Design review of a minibinder against ribosomal RNA large subunit methyltransferase H

The target is ribosomal RNA large subunit methyltransferase H from unclassified Alphaproteobacteria. Its site is a partly hydrophobic surface where helices meet a tryptophan-bearing loop.

Target sequence: MIHIDIIAVGKLRDKALLSLWQNYTKQLQWPLALYEIDARKPDGIEEKILEKINPRSHLFILDERGKSLPSPDFAKKLEDITTNGISTIQFIIGGADGLSDKIRQKADFLLSFGVQTWPHMLVRIMLAEQIYRARQILAGHPYHRE

Starting binder, 87 residues: NEDDDEPDSLVGIAKQALRSQRKAVAEGRKPEFDPDSGVQALFAAALNGELTEDALAAVLAKSLKANREPLRDLKEAIKKAEEKLDQ

The two are predicted to dock like this:
Amino acid sequence: MIHIDIIAVGKLRDKALLSLWQNYTKQLQWPLALYEIDARKPDGIEEKILEKINPRSHLFILDERGKSLPSPDFAKKLEDITTNGISTIQFIIGGADGLSDKIRQKADFLLSFGVQTWPHMLVRIMLAEQIYRARQILAGHPYHRE
Amino acid sequence: NEDDDEPDSLVGIAKQALRSQRKAVAEGRKPEFDPDSGVQALFAAALNGELTEDALAAVLAKSLKANREPLRDLKEAIKKAEEKLDQ
């Protein structure tokens, strides 16, 4: 069984963005935990991120310099991880100031949503969307057919 | 006002994303959008001049409030907004 952790700097407070987040995460049939790190206390953000990393997980880090994956390739990547015996998959999303090289170097995969910079709150929403799509693809759901 | 442009508001986040995408284009980069992402499709349309900044914010707000089928509803909201502008 896949367990998804999303470790994100900043709290999602906007009501419209919360609603969209819930639309994807409530329909996701994988357990998902969100760990929000308080961006208002910039000291210790890196240490709080490190505390949440599970050394037995496969770790994705969202970074504009990472690799873009079409939805079928992302779904296959998640499937291959679980086939290799890893059940916890973690995603790190930095705040407005980004992530240090120290944090980025811990990634098993640097993931990008293209060459453009996205605000971190939209990255969180787009990630939830892509995880949902990956679950539907692996279940053979017709949602992806178009 | 600056309060309307709060970085964690829907309007502020949409403006920030468009500004970043326009910067990428100005630097000679080609933004890549997943055609099956409703959120990304809206920003692609806005960047191409097919959707005004005000319409983008309105569609995002409407789509985010509405539905269990967000990609389908987002595409329908864009279509309805475009039809309304043609009236």

All structures and outcomes here are computed, not measured. At the start, binder I13, A17, Q21, F33, Q40 and F43 cover the patch around target W118, P119 and L122. Binder residues 36 to 38, leading into helix 2, meet target E129 and R133. Each mutant is built on and compared with the parent, the best design so far.

1. The swaps are P7->E/Q21->A/P70->A. Binder Q21, in helix 1, rests against target Q116 and W118, P70 grazes target Y24, and P7 has no lasting contact. As modeled, the combination appears to impair binding, and it is dropped. The mutant cannot be placed reliably on the target. Alanine may leave W118 less covered, but the lost prolines could also matter.

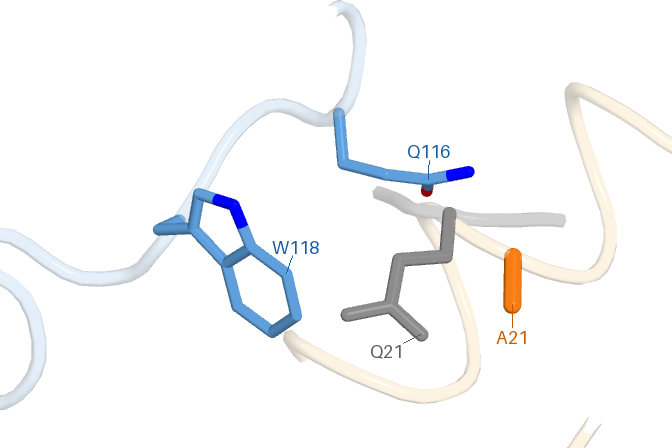
Q21->A beside target Q116 and W118, with the old side chain gray, the new one orange and target residues blue. Here and below, any dashes link polar atoms that lie close in one sampled model; the text goes by what most predictions agree on, which may be fewer bonds.

2. E6->D/K62->R alters a loop position and a helix 3 position, neither in steady contact with the target. The pair is predicted to make the binder bind about the same, so the parent stays. Neither new residue engages the target, and both keep their charge, which probably explains the tolerance.

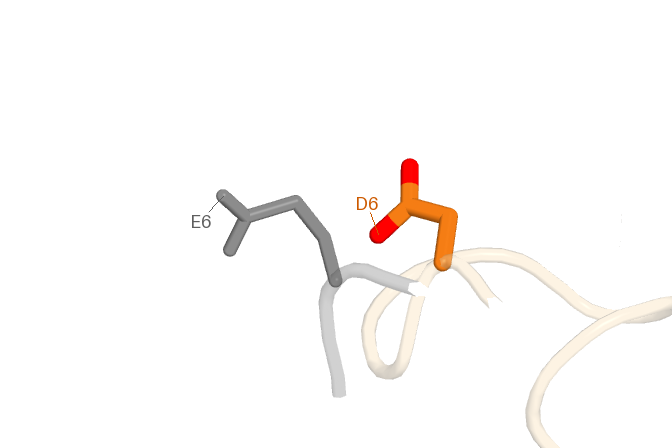
E6->D, with no target residue near enough to draw.

3. In R29->E/S37->D/L71->A, binder loop residue S37 starts with a hydrogen bond to target E129, R29 brushes target V115, and L71 makes no steady contact. This mutant is expected to bind less tightly than the parent and is set aside. No dependable pose emerges. Aspartate beside E129 would bring like charges together, a plausible cost, though the swap is not tested alone.

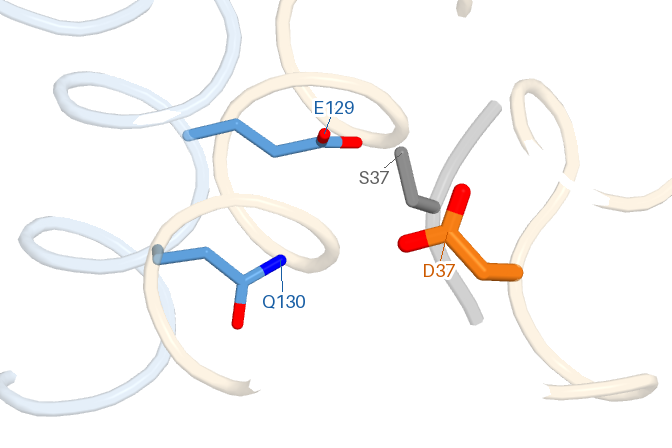
S37->D laid onto the parent's pose, near target E129 and Q130.

4. K30->L/F33->E changes the loop after helix 1, where binder F33 lies against target W118 and K30 just reaches target V115. Introduced together, the swaps compromise predicted affinity and are not kept. The binder's placement becomes uncertain. A carboxylate is probably a poor substitute for an aromatic ring against tryptophan, although K30->L may contribute.

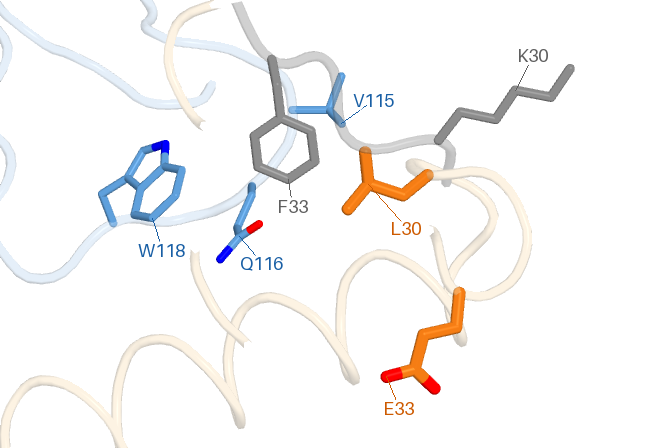
K30->L/F33->E with target V115, Q116 and W118.

5. P31->T/L64->I replaces two loop residues: P31, lightly touching target V115 and Q116, and L64, resting on target L20. According to the prediction, the binder becomes worse at holding the target, and the parent stands. There is no trustworthy pose to inspect. Both new side chains branch next to the backbone, so either might disturb its loop's shape.

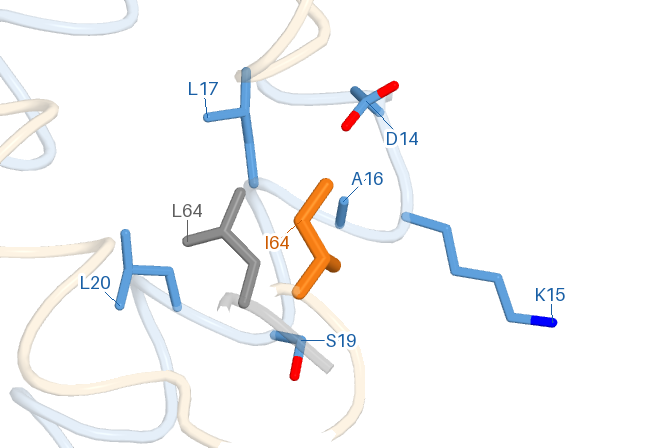
L64->I laid onto the parent's pose, near target residues including L17, S19 and L20.

6. K65->E reverses a charge in helix 4, where the lysine skims target S19. The modeled swap appears to leave binding essentially unaffected and is not carried forward. E65 has no steady partner, while binder D36 gains contact with target S71 and binder Q16 loses target P119. Charge at this peripheral position seems to matter little.

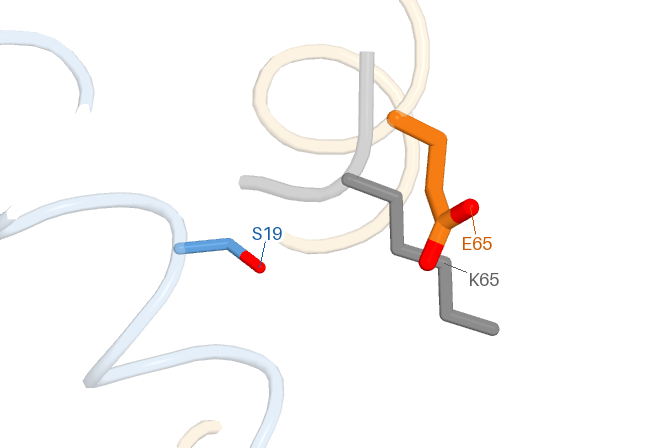
K65->E beside target S19.

7. The swaps are S20->N/D36->V/P70->V. Binder loop residue D36 lies against target R133, while S20 and P70 only graze target T117 and Y24, respectively. Together they make the binder bind worse in the model and are discarded. The complex is too uncertain to interpret. Valine may suit the charged surroundings of R133 poorly, but the three effects cannot be separated.

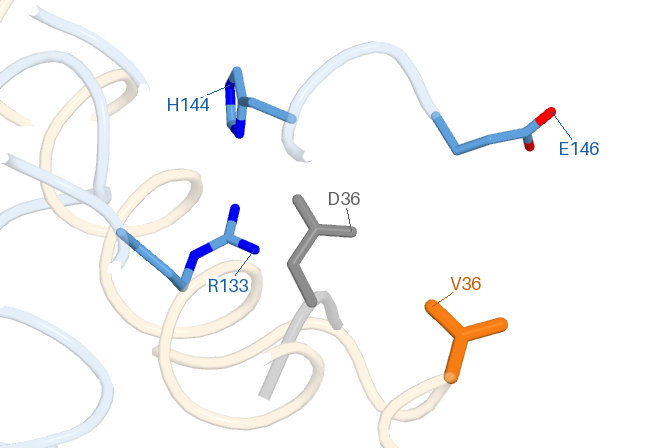
D36->V laid onto the parent's pose, with target R133, H144 and E146.

8. P31->Y changes only the loop proline that brushes target V115 and Q116. The mutant is predicted to bind less tightly than the parent, so proline stays. No reliable pose is found. Since P31 touches so little, its value may lie in restraining the loop that presents binder E32 and F33 to the target.

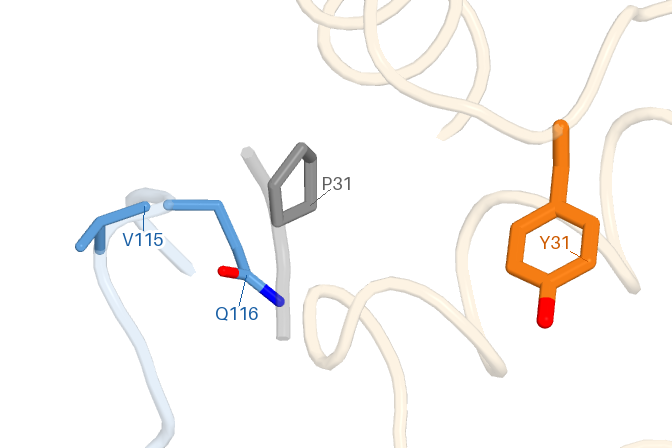
P31->Y laid onto the parent's pose, beside target V115 and Q116.

9. Q21->L/K62->R replaces the helix 1 glutamine lying against target Q116 and W118, along with a helix 3 lysine that has no steady contact. Computed affinity improves, and this mutant becomes the parent. L21 keeps the same partners, and R62 still has none. K62->R made no evident difference in mutant 2, which points toward position 21 without strictly isolating it. Leucine plausibly gives the tryptophan ring a better nonpolar partner than an amide does.

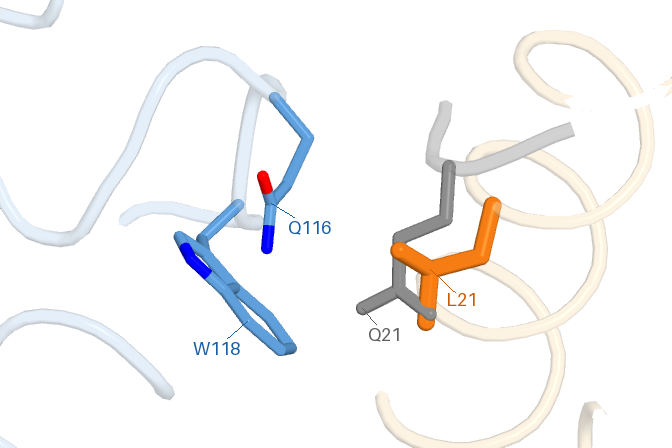
Q21->L against target Q116 and W118.

10. In P31->S/N67->I, the loop proline lightly touches target Q116, and N67 in helix 4 just reaches target Q27 and Y132. The prediction has the binder holding the target less well, and neither swap is kept. The pose shifts, with I67 settling against target L20 and Y24 and forming a backbone hydrogen bond to the latter, while S31 still grazes Q116. A looser loop or the shift itself may outweigh the added contacts.

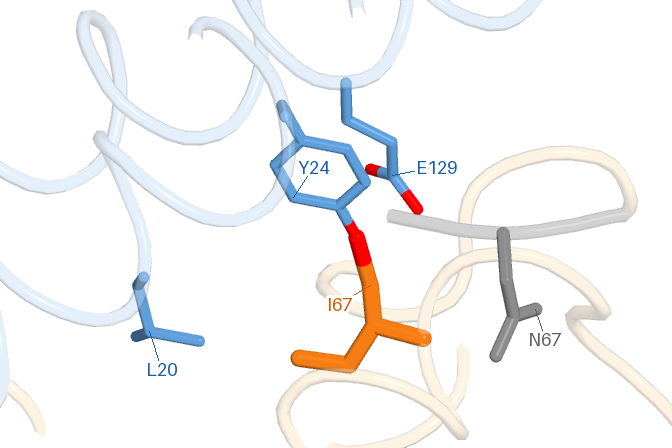
N67->I with target L20, Y24 and E129, the parent laid onto the new pose.

11. L21->F/P31->K alters the leucine seated on target Q116 and W118 and the proline at the edge of Q116. In the model this appears to impair binding severely, and the parent is retained. The binder has no credible placement. Phenylalanine may be too bulky here, but every earlier mutant lacking P31 also loses ground, so either swap could be responsible.

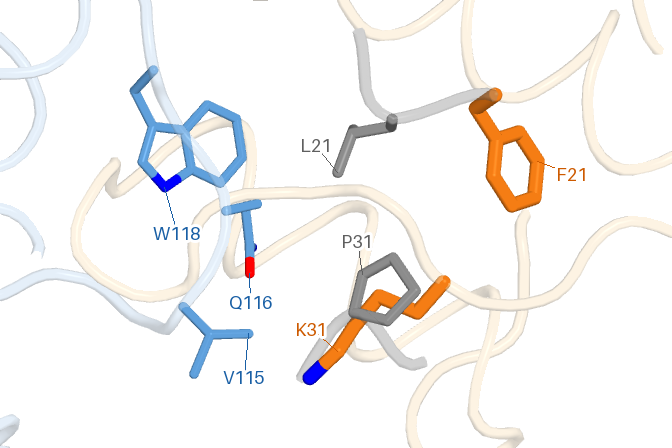
L21->F/P31->K laid onto the parent's pose, with target V115, Q116 and W118.

12. The swaps are S20->L/S37->D/K75->E. Binder S20 skims target T117, S37 hydrogen-bonds to target E129, and K75 in helix 4 has no lasting contact. The set makes predicted binding far worse and is dropped. No pose is reliable enough to show new contacts. The loss shared with mutant 3 fits repulsion between binder D37 and target E129, though both mutants carry other swaps.

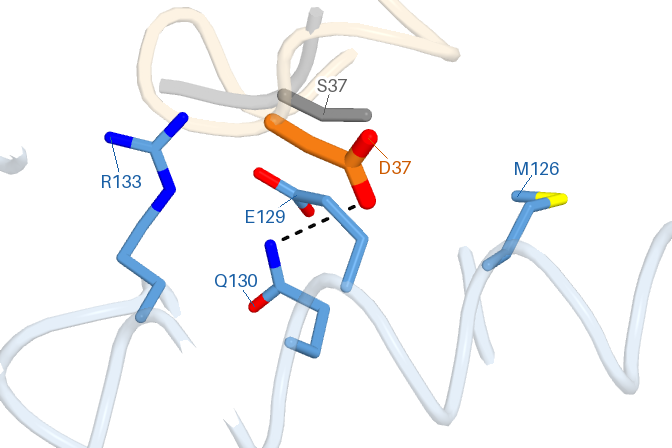
S37->D among target M126, E129, Q130 and R133.

13. A24->L enlarges a helix 1 residue that has no steady contact with the target. This mutant is expected to bind more tightly than the parent and takes its place. Binder L24 now rests on target Q116, and binder E32 gains contact with target V115, although binder L10 loses its backbone hydrogen bond to target D14. The longer side chain probably spans a gap that alanine cannot, extending the packing one helical turn beyond L21.

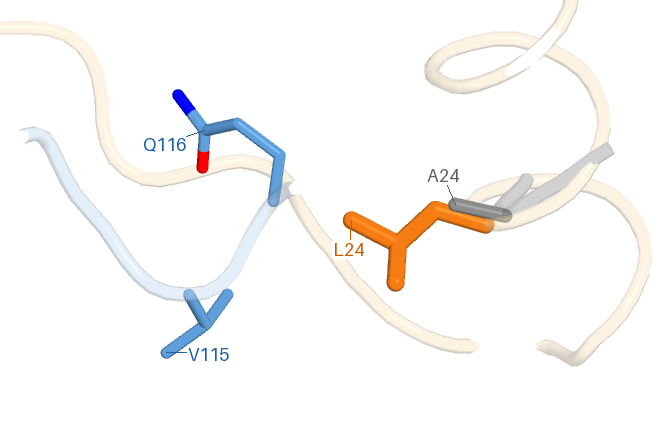
A24->L beside target V115 and Q116.

14. D36->N/G38->A/L60->A alters the entry to helix 2 and one helix 3 position. Binder D36 touches target S71 and has a backbone hydrogen bond to target R133, G38 has one to target E129, and L60 grazes target L20. With these swaps, predicted affinity is greatly improved, and all three pass into the parent. The pose shifts: N36 and A38 keep those bonds, N36 also lies against R133, and A60 has no steady contact. Binder S63 gains a hydrogen bond to target Y24, binder S20 meets target T117, and binder L10 trades target A16 for D14. Less negative charge near E129, a firmer helix start or room to reseat the binder could each help; no swap is isolated.

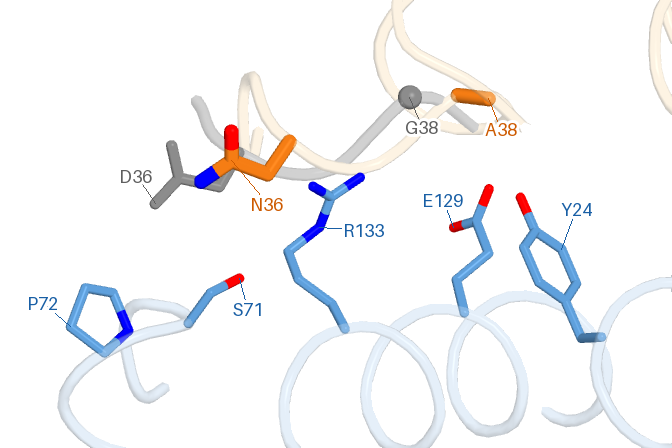
D36->N/G38->A with target Y24, S71, P72, E129 and R133.

15. The swaps are L24->S/V39->L/A66->E. Binder L24 rests on target Q116, and V39 in helix 2 on target I125 and M126. V39 and A66 form backbone hydrogen bonds to target E129 and N23, respectively. According to the prediction, the mutant is far worse at holding the target, and it is discarded. S24 only brushes Q116, L39 keeps its packing but touches E129 without the bond, and E66 merely skims target N23 and Q27. Binder S63 also loses its bond to target Y24. The cost is plausibly spread over several weakened contacts.

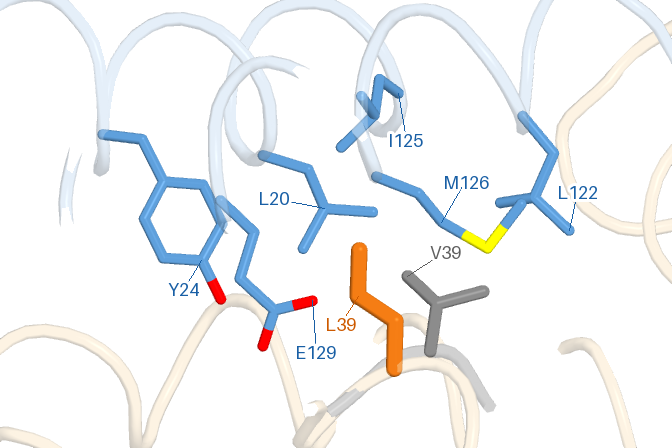
V39->L among target residues including I125, M126 and E129.

16. N36->D/A38->P replaces the binder residues with backbone hydrogen bonds to target R133 and E129, respectively. The modeled pair appears to impair binding greatly, so the parent stays. D36 forms a salt bridge with R133 and P38 touches E129, but both backbone bonds disappear, as does the bond from binder S63 to target Y24. Proline has no amide hydrogen to donate, which may explain the lost E129 bond. The salt bridge apparently does not compensate.

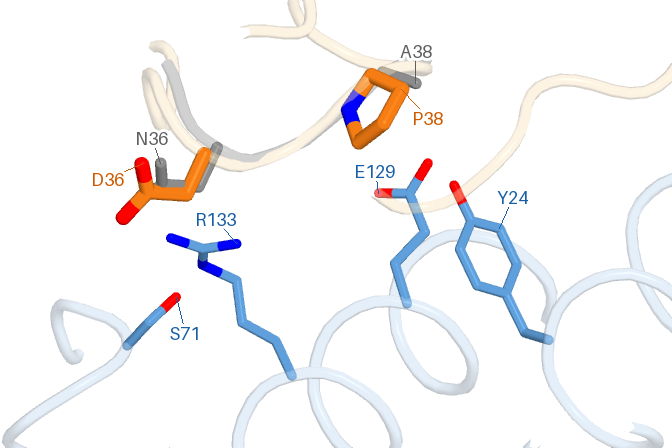
N36->D/A38->P with target Y24, S71, E129 and R133.

17. L64->P changes the loop residue before helix 4, which now lies against target N23, Y24, Q27 and Y132. The swap makes little difference to predicted binding and is not adopted. P64 keeps all those partners but N23, while binder L24 and E32 pick up target V115 and G114, respectively. A compact nonpolar ring seems to serve about as well as leucine in this pose.

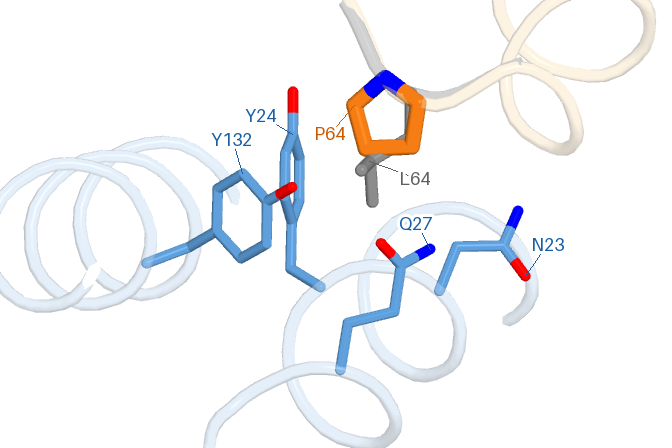
L64->P with target N23, Y24, Q27 and Y132.

18. In L21->I/N36->Y, the leucine lies against target Q116 and W118, and the asparagine meets target R133 through packing and a backbone hydrogen bond. This mutant is predicted to bind far less tightly than the parent and is rejected. Its position on the target is unresolved. Isoleucine's branching may fit helix 1 poorly, or tyrosine may crowd R133, but there are no contacts to decide between them.

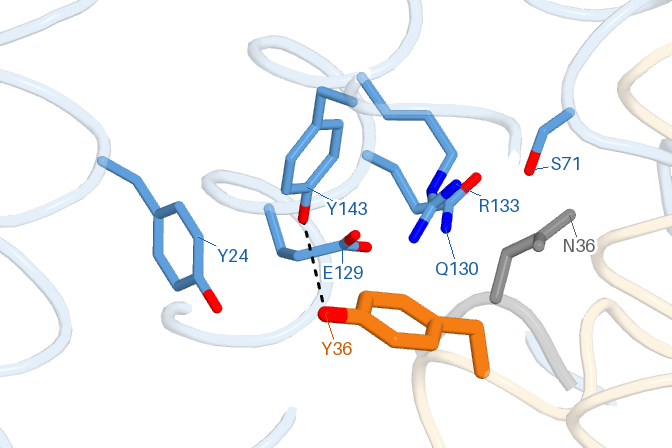
N36->Y laid onto the parent's pose, near target residues including S71, E129, R133 and Y143.

The best design overall is mutant 14, carrying Q21->L/A24->L/D36->N/G38->A/L60->A/K62->R. It has a confidently modeled interface and is predicted to bind far better than the start.

Final sequence: NEDDDEPDSLVGIAKQALRSLRKLVAEGRKPEFDPNSAVQALFAAALNGELTEDALAAVAARSLKANREPLRDLKEAIKKAEEKLDQ

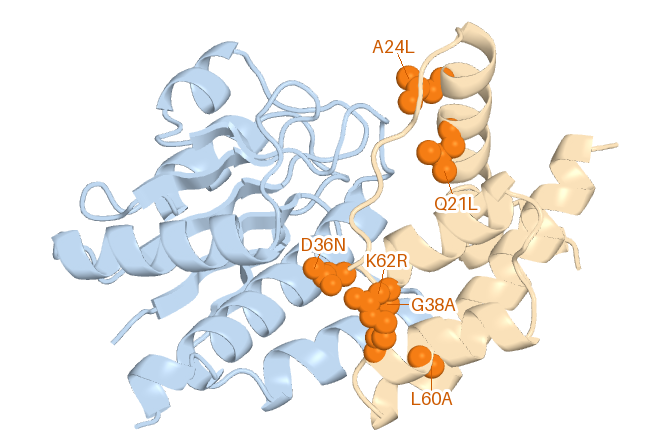
The final complex, with the target pale blue, the binder pale orange and side chains that differ from the start as orange spheres.

The predictions favor a largely nonpolar cover over target W118, P119, L122 and M126, supplied by binder I13, A17, F33, V39, Q40 and F43, with leucines at 21 and 24 reaching target Q116. At target E129 and R133, they favor compact, uncharged residues that preserve hydrogen bonding, as binder N36, S37, A38 and V39 do. Along the target helix bearing L20, N23 and Y24, binder S63, A66 and N67 supply hydrogen bonds, while L64, P70 and L71 provide nonpolar packing.

The predictions argue against replacing binder P31, despite its slight contact. With less certainty, because these swaps come in combinations, they also disfavor acidic residues at 33 and 37, valine or tyrosine at 36, proline at 38, serine at 24, leucine at 39, and alanine, phenylalanine or isoleucine at 21. They prefer extending the packing along helix 1 while keeping the loop that follows it and the hydrogen bonds at the start of helix 2 intact.